Designing a nanobody against the ADP-ribose pyrophosphatase YjhB

A tyrosine on a loop is the only aromatic residue at a glutamate-rich site on YjhB, a NUDIX-family ADP-ribose pyrophosphatase from Actinoplanes. This protein is the target, and the binder is a nanobody. All structures and binding effects here are computed predictions, not experimental findings.

Target sequence: MTLGDFWTHLPTKLVGAGALLTDDAGRFLVVEPTYKDNWEIPGGVVEAGESPRTGVQRELLEELGLVVPVTDLLVIDWSPPRPDQPGRPDGLMLVFDAGVLPAEQAERITLPADELKSHRWCTGAEAATLLSPPLARRMTAAQRARAAGHPLYLEGGL

Starting nanobody: EVQLLESGGGEVQPGGSLRLSCAASGFTFYKATLSWYRQAPGKQREWVSTITSDGAAAYAESVKGRFTISRDNAKNTLYLQMSSLRAEDTAVYYCAKKPGGPFSFFQRPPYYWGQGTLVTVKP

Predicted structure:
């Protein structure tokens, strides 16, 4: 066995990274995919060779057309394997603070139309009607983490 | 049907330059976000660069300052200008049209990939 073989045989987890991006009223951005019913936050899978910070900034560019730097990590949420989705590995879902988007920049949001139908600025209560329950809990925790000034660790959004 | 065809790979000395091209069809090119990925032998495919429909670009840290992504909407062609090449840049380079999407990678549609073009940087 080579050293390369050693690394490829170690257990892995997927890493996802998303953004808490708010307006001046404290609502946060959710987006509507074309390919499923639940809404999402901006973000996606962190690619090989890519840091989670770079990954979320890349996804903000790809999904919103915006260059938005992110700052603090707000949430690490361990997502367990799902029995109803065989082959899906467990993962670490990260939420980064993307700050407050000024209204002028919000007007320049450009969605990739073949992937996202729309976007909405939501209160936590509104988002809970659109997001899956684990994601809604994750975003509630992200808002608490921003207010508290330290990150939160979750499992399954709890 | 989405089709992506890469060309422009080859052998080059360290410090050299290559320009990769990706001819695209089967979608509205000027509206699409497009990317380059690469896969070195024995490694996972990794992201290199993305360009939006409006021309905004992002780069992996390992290639910033050396690679430039661009697009020609009149020719439906994506480009990657590579300069200051290193042995670590040796890989098969793929043009990609990602479905894009939010923080739910578990339900994401598959990426559309080309067949790749080999870039070899001599040691």
């Amino acid at each position: 066995m080579t050293l390369g073989d050693f690394w490829t045989h170690l257990p892995t987890k997927l890493v996802g990274a998303g953004a808490l991006l708010t307006d001046d009223a404290g609502r946060f951005l959710v987006v509507e995919p074309t390919y499923k019913d639940n809404w999402e936050i901006p973000g996606g899978v962190v690619e090989a060779g890519e840091s989670p910070r770079t990954g979320v900034q890349r996804e903000l560019l790809e999904e919103l057309g915006l260059v938005v730097p992110v700052t603090d990590l707000l949430v690490i949420d361990w997502s367990p394997p799902r029995p109803d989705q065989p082959g899906r590995p467990d993962g670490l879902m990260l939420v980064f603070d993307a700050g407050v988007l000024p209204a002028e920049q919000a007007e320049r949001i450009t969605l990739p139309a073949d992937e996202l139908k729309s976007h909405r600025w939501c209160t936590g209560a509104e988002a809970a009607t659109l997001l899956s329950p684990p994601l809604a809990r994750r975003m509630t925790a992200a808002q608490r983490a921003r207010a508290a000034g330290h990150p939160l660790y979750l499992e399954g959004g709890l | 049907e989405v089709q992506l065809l890469e060309s422009g790979g080859g052998e080059v000395q360290p410090g050299g330059s290559l320009r990769l091209s990706c001819a695209a069809s089967g979608f509205t090119f000027y509206k699409a976000t497009l990317s380059w990925y690469r896969q070195a032998p024995g490694k996972q495919r990794e992201w290199v660069s993305t360009i939006t429909s409006d021309g905004a670009a992002a780069y992996a840290e390992s290639v910033k300052g050396r690679f430039t992504i661009s697009r020609d909407n009149a020719k439906n062609t994506l480009y990657l200008q590579m300069s200051s090449l290193r042995a670590e840049d040796t890989a098969v380079y793929y043009c990609a049209k990602k479905p894009g999407g939010p923080f739910s990678f578990f339900q994401r549609p598959p990426y559309y990939w080309g067949q790749g073009t080999l870039v070899t940087v001599k040691p």

Numbering runs sequentially along each chain and follows no antibody scheme. Each step makes replacements in the incumbent, the best binder so far.

Problem. How does T50Q/D54Q, in CDR2, alter the way the binder recognises the target?

Solution. Predicted recognition worsens. Binder Thr50 hydrogen-bonds to and rests against target Glu62, while binder Asp54 only grazes target Thr110. The variant cannot be placed reliably. Glutamine may be too long for the threonine's spot, but the two replacements are not tested separately.

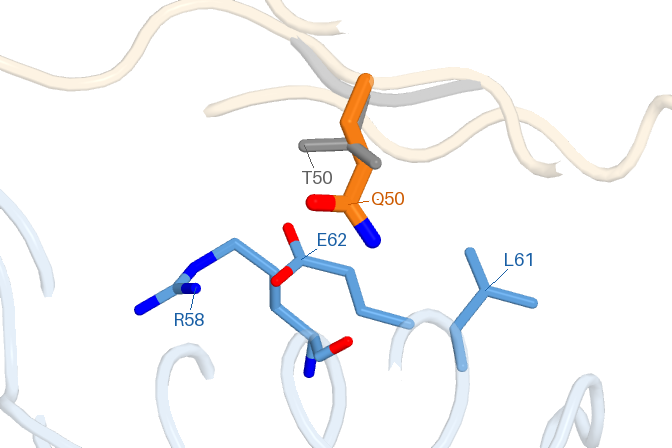
T50Q overlaid on the incumbent's pose, with the old side chain gray, the new one orange, and target Arg58, Leu61 and Glu62 blue. Dashes in these pictures mark polar contacts in a single prediction; some don't hold up in repeat predictions, and the text doesn't count them.

Problem. How does A56F, in CDR2, change affinity for the target?

Solution. It is predicted to lower it. Binder Ala56 sits against Leu61 on a target helix, and with phenylalanine no dependable binding arrangement emerges. The ring may need more room than this contact offers.

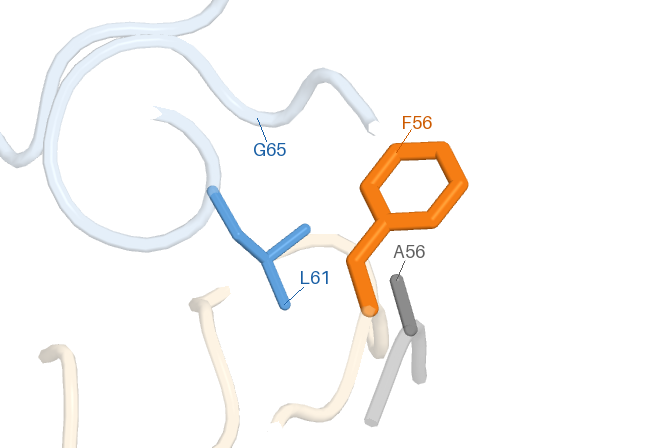
A56F beside target Leu61 and Gly65.

Problem. How does F103P/F105P, in CDR3, look for binding?

Solution. Unremarkable, with predicted binding about unchanged, so the incumbent stays. Both phenylalanines touch target Met93, and Phe105 also covers target Leu14, Gly16 and Val45. The variant shifts, putting its Pro103 against target Leu14 and Val45 and its Pro105 against target Gln85. This repacking may offset the lost rings and the contacts surrendered by binder Pro102 and Tyr111.

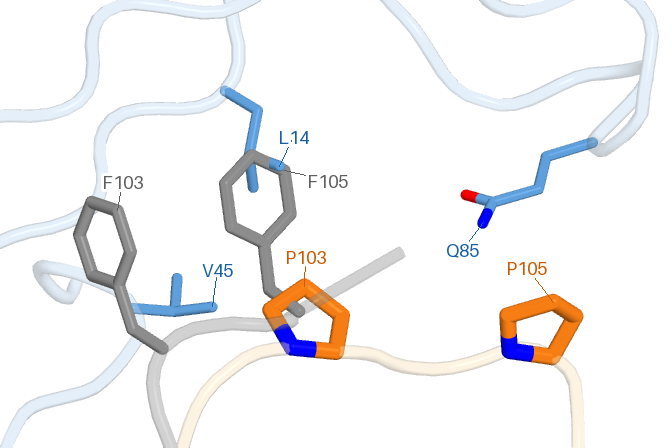
F103P/F105P in the variant's pose, with target Leu14, Val45 and Gln85.

Problem. Is F103Q/Q107D, in CDR3, likely to strengthen binding?

Solution. No, it is predicted to be neutral and is not kept. Binder residue 103 leaves target Met93 and merely brushes target Gly43 and Gly44. At binder 107, a hydrogen bond to target Lys36 becomes a salt bridge, and binder Phe106 gains target Leu14. Gains and losses plausibly cancel.

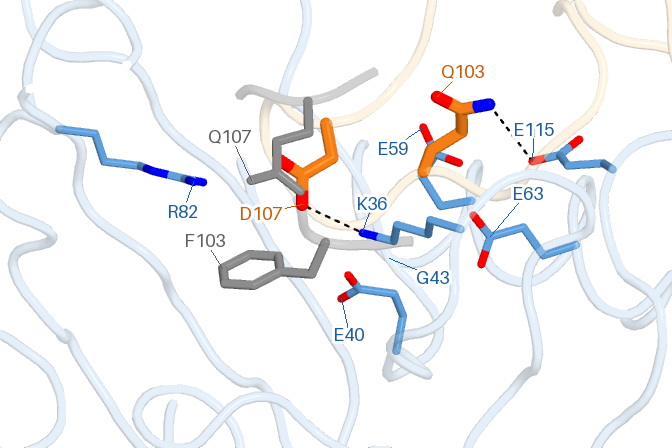
F103Q/Q107D among target residues including Lys36, Glu40 and Gly43.

Problem. How does G101E/Q107E, in CDR3, alter recognition?

Solution. Modelled recognition worsens, and the variant's placement is uncertain. In the incumbent, Gln107 hydrogen-bonds to target Lys36, and binder Gly101 lies near target Glu59, Glu63 and Glu115. Another carboxylate among these acids is probably repelled, though Q107E may contribute too.

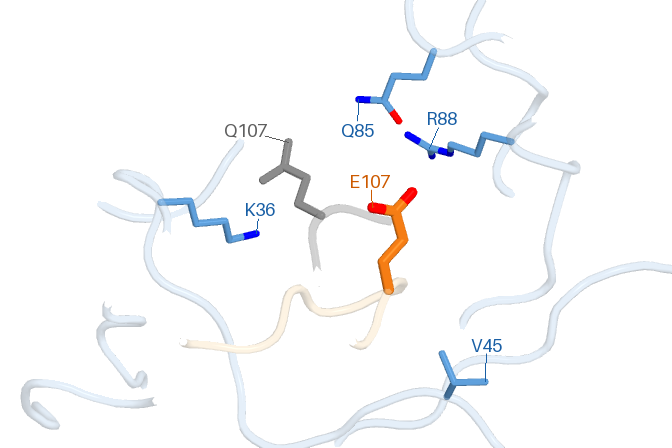
Q107E overlaid on the incumbent's pose, with target Lys36, Val45, Gln85 and Arg88.

Problem. How does P99N/F103H, in CDR3, change affinity?

Solution. Predicted affinity stays about the same, and the incumbent remains. Binder residue 99 skims target Glu115 either way, while residue 103 trades target Met93 for a hydrogen bond to target Glu40. Binder Ala58 gains target Leu61, but the framework loses contacts with target Glu47 and Ala48, suggesting an even exchange.

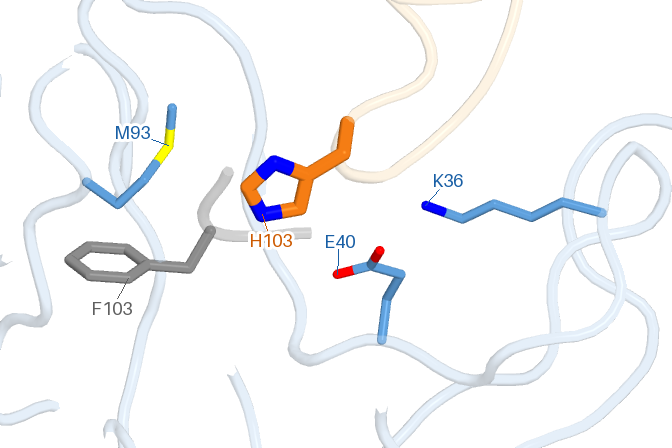
F103H with target Lys36, Glu40 and Met93.

Problem. How does A58D, in CDR2, look for binding?

Solution. Poor; predicted binding deteriorates. Binder Ala58 lightly touches target Leu61, and the variant yields no trustworthy complex. A charge beside that leucine may shed water without finding a partner in return.

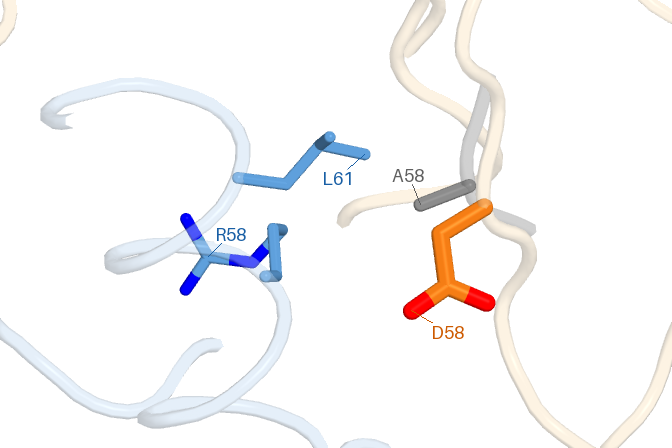
A58D near target Arg58 and Leu61.

Problem. Is F103N/P109I, in CDR3, likely to strengthen binding?

Solution. No, the prediction is roughly neutral, and the pair is dropped. Binder Asn103 hydrogen-bonds to target Glu40 in place of the Met93 contact, and binder Ile109 meets target Tyr35 as the proline does. Binder Pro102 gains target Ile41, while binder Trp47 loses target Glu50. In this background, position 103 appears tolerant.

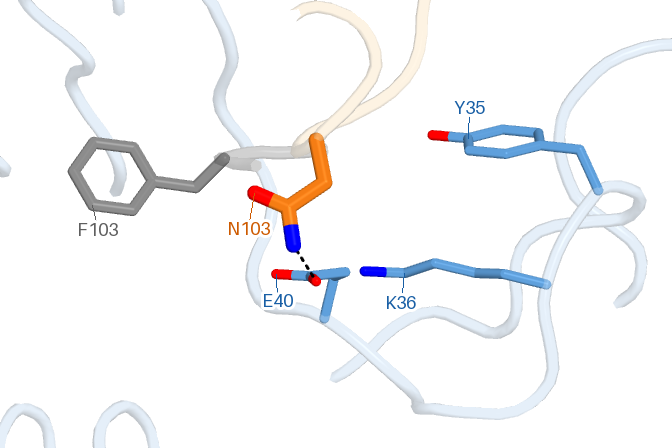
F103N with target Tyr35, Lys36 and Glu40.

Problem. How does A32Y/T33V, in CDR1, alter recognition?

Solution. Predicted recognition improves, making this the incumbent. Binder Ala32 has no steady partner, whereas tyrosine reaches Asp114 on a target loop. Valine, shaped much like threonine, preserves the contact with target Glu62. The added reach may outweigh a lost hydrogen bond from binder Tyr111 to target Glu47, but the credit belongs to the pair.

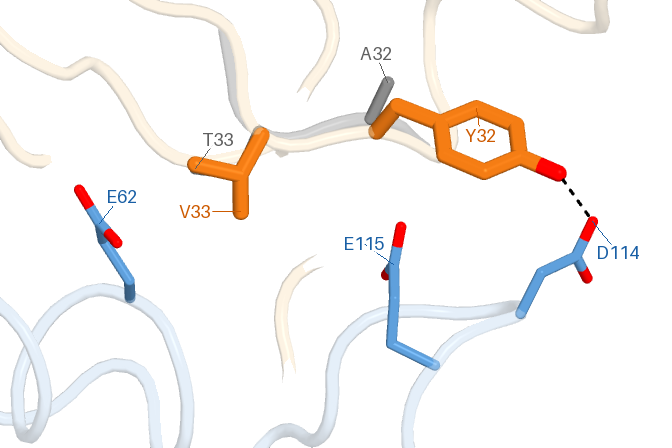
A32Y/T33V with target Glu62, Asp114 and Glu115.

Problem. How does Y32R/P102N, in CDR1 and CDR3, change affinity?

Solution. It is expected to raise it, and both replacements are carried forward. Binder Arg32 still lies against target Asp114 and adds a salt bridge. Binder residue 102 leaves target Glu40 but keeps its backbone hydrogen bond to target Tyr35, which now also engages binder Pro99 and the backbones of Gly100 and Gly101.

Binder Phe103, which by now rests on target Leu14 and Val45, moves into a pocket lined by target Gly16, Ala17, Gly18, Ile41, Gly43, Met93, Leu135 and Arg138. Charge pairing may help, as may freeing the loop from proline's constraint.

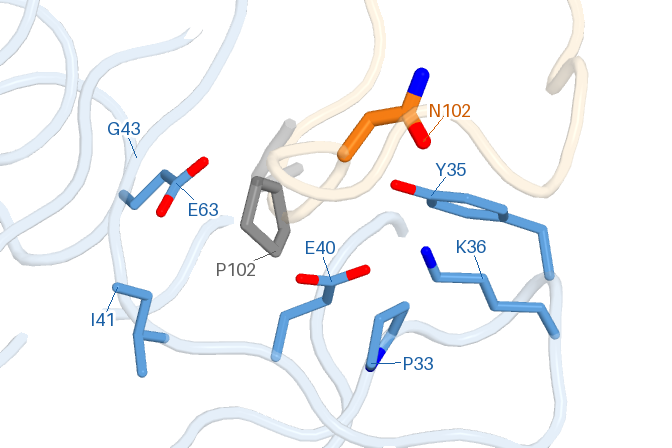
P102N among target residues including Tyr35, Lys36 and Glu40.

Problem. How does K98R/F103K, in CDR3, look for binding?

Solution. Very poor; computed binding deteriorates sharply. Binder Lys98 forms salt bridges with target Glu47, Glu59 and Glu62, and arginine swaps Glu47 for Glu115. Binder Lys103 abandons the pocket and only grazes target Tyr35. The binder shifts, and its Pro99 and Gly100 lose their hold on that tyrosine. The largely nonpolar pocket probably disfavours a charge, although either replacement could be costly.

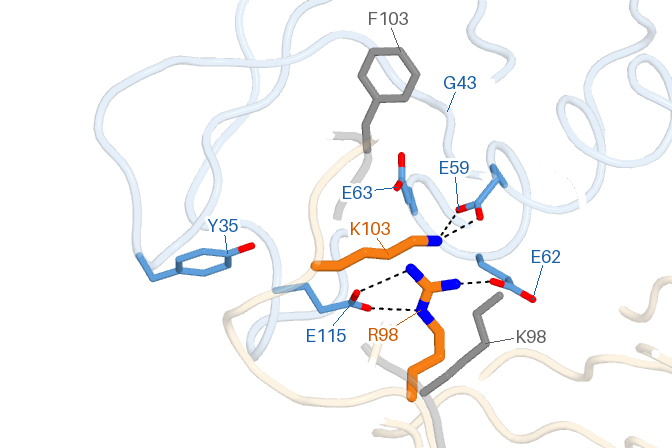
K98R/F103K with target residues including Tyr35, Glu59, Glu62 and Glu115.

Problem. Is R32H/F103V, in CDR1 and CDR3, likely to strengthen binding?

Solution. No, it is predicted to weaken it. Histidine offers target Asp114 a hydrogen bond instead of a salt bridge, and valine sits on target Tyr35, outside the pocket. Binder Lys98, Pro99 and Gly100 also lose contacts. Being hydrophobic may not suffice at 103 without phenylalanine's reach.

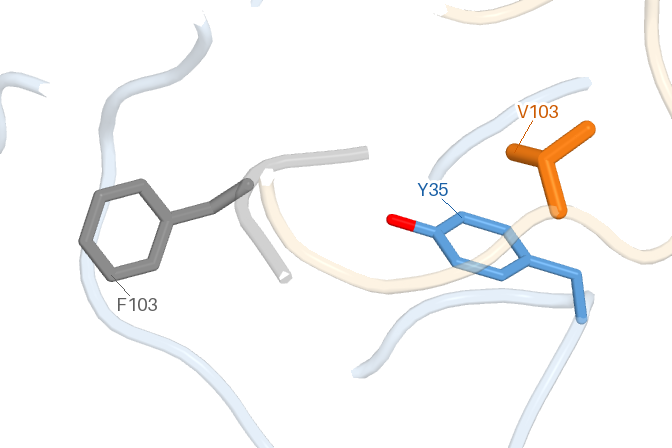
F103V beside target Tyr35.

Problem. How does R32S/K98R, in CDR1 and CDR3, alter recognition?

Solution. Predicted recognition worsens greatly. The short serine scarcely reaches target Asp114. Binder Arg98 pairs with target Glu59, Glu62, Glu63 and Glu115, but the binder moves and its Pro99 and Gly100 again release target Tyr35. Fresh contacts from binder Phe106 and Arg108 do not compensate. Both K98R variants shift and fare far worse, which casts suspicion on arginine without isolating it.

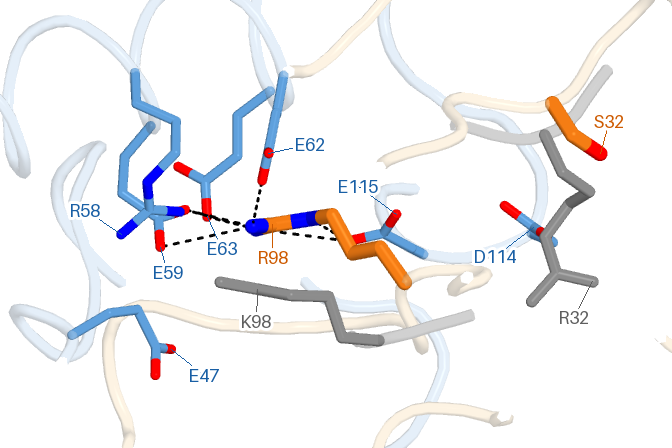
R32S/K98R with target residues including Glu59, Glu62, Asp114 and Glu115.

Problem. How does V33W/Q107E, in CDR1 and CDR3, change affinity?

Solution. Modelled affinity falls steeply, and no convincing arrangement is found. Binder Val33 lies against target Glu62, and binder Gln107 against target Lys36. Tryptophan may crowd the target helix. However, both variants carrying Q107E lose ground, so it remains suspect even though aspartate is tolerated there in an earlier pair.

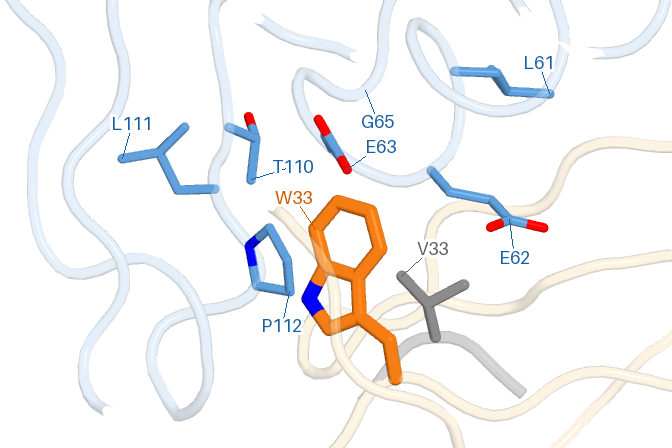
V33W with target residues including Leu61, Glu62 and Glu63.

Problem. How does F105M, in CDR3, look for binding?

Solution. Promising: predicted binding improves, and this becomes the incumbent. Methionine retains the packing against target Leu14, Val45 and Met93 and the backbone hydrogen bond to target Arg88, while giving up target Val15 and Gly16. The contacts alone do not explain the gain. A flexible side chain may fit this hydrophobic patch with less strain.

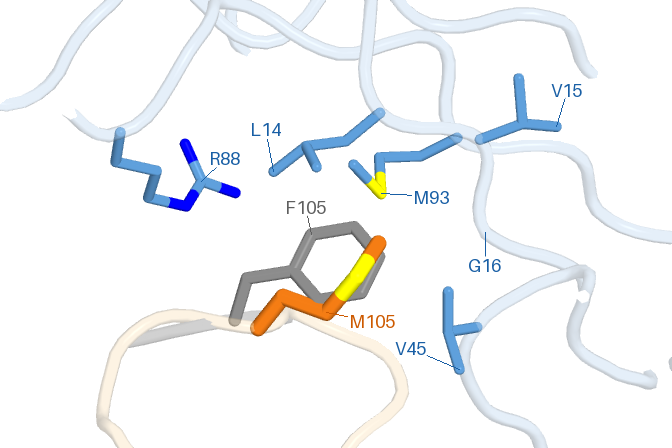
F105M with target Leu14, Val15, Gly16, Val45, Arg88 and Met93.

Problem. Is K31D, in CDR1, likely to strengthen binding?

Solution. No, weaker binding is predicted. Binder Lys31 just brushes target Pro112 and Ala113, and aspartate makes no lasting contact. Binder Lys98 also loses its salt bridge to target Glu47. Reversing a charge near so acidic a surface may hurt even at a distance.

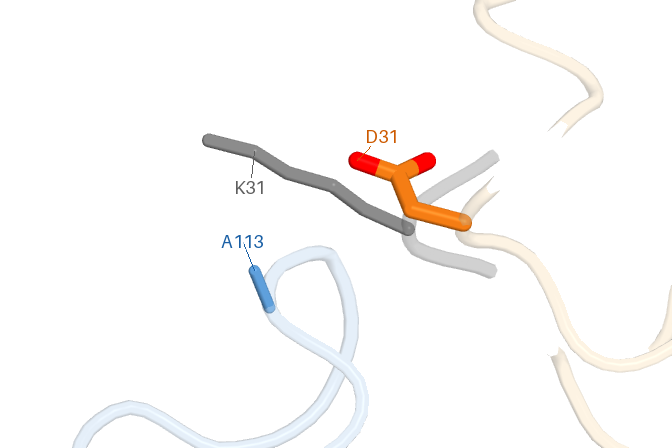
K31D near target Ala113.

The best design is the incumbent produced by F105M. It carries A32R/T33V/P102N/F105M relative to the start and is predicted to bind far better, with a confidently modelled interface.

Final nanobody: EVQLLESGGGEVQPGGSLRLSCAASGFTFYKRVLSWYRQAPGKQREWVSTITSDGAAAYAESVKGRFTISRDNAKNTLYLQMSSLRAEDTAVYYCAKKPGGNFSMFQRPPYYWGQGTLVTVKP

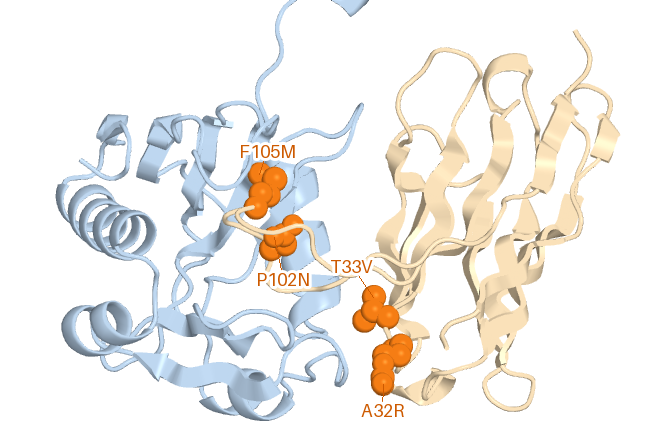
The final complex, with the target pale blue, the binder pale orange and the side chains that differ from the start as orange spheres.

The predictions favour positive charge facing this target's acids: binder Arg32 at target Asp114, Lys97 at target Glu115, and Lys98 among target Glu47, Glu59 and Glu62. They also favour a CDR3 that wraps its Pro99 to Gly101 stretch around target Tyr35, fills the pocket with Phe103, and lays Met105 on target Leu14, Val45 and Met93. Position 103 looks permissive before Arg32 and Asn102 arrive, but appears to need its ring afterwards. Compact binder residues Val33, Thr50 and Thr52 suit the target helix at Leu61 and Glu62, while framework Tyr37 and Trp47 hold target Glu47.

Single replacements argue against a bulky ring at binder position 56 and aspartate at 31 or 58. Paired ones suggest, less firmly, avoiding larger side chains at 33 and 50, arginine at 98, and glutamate at 101 or 107.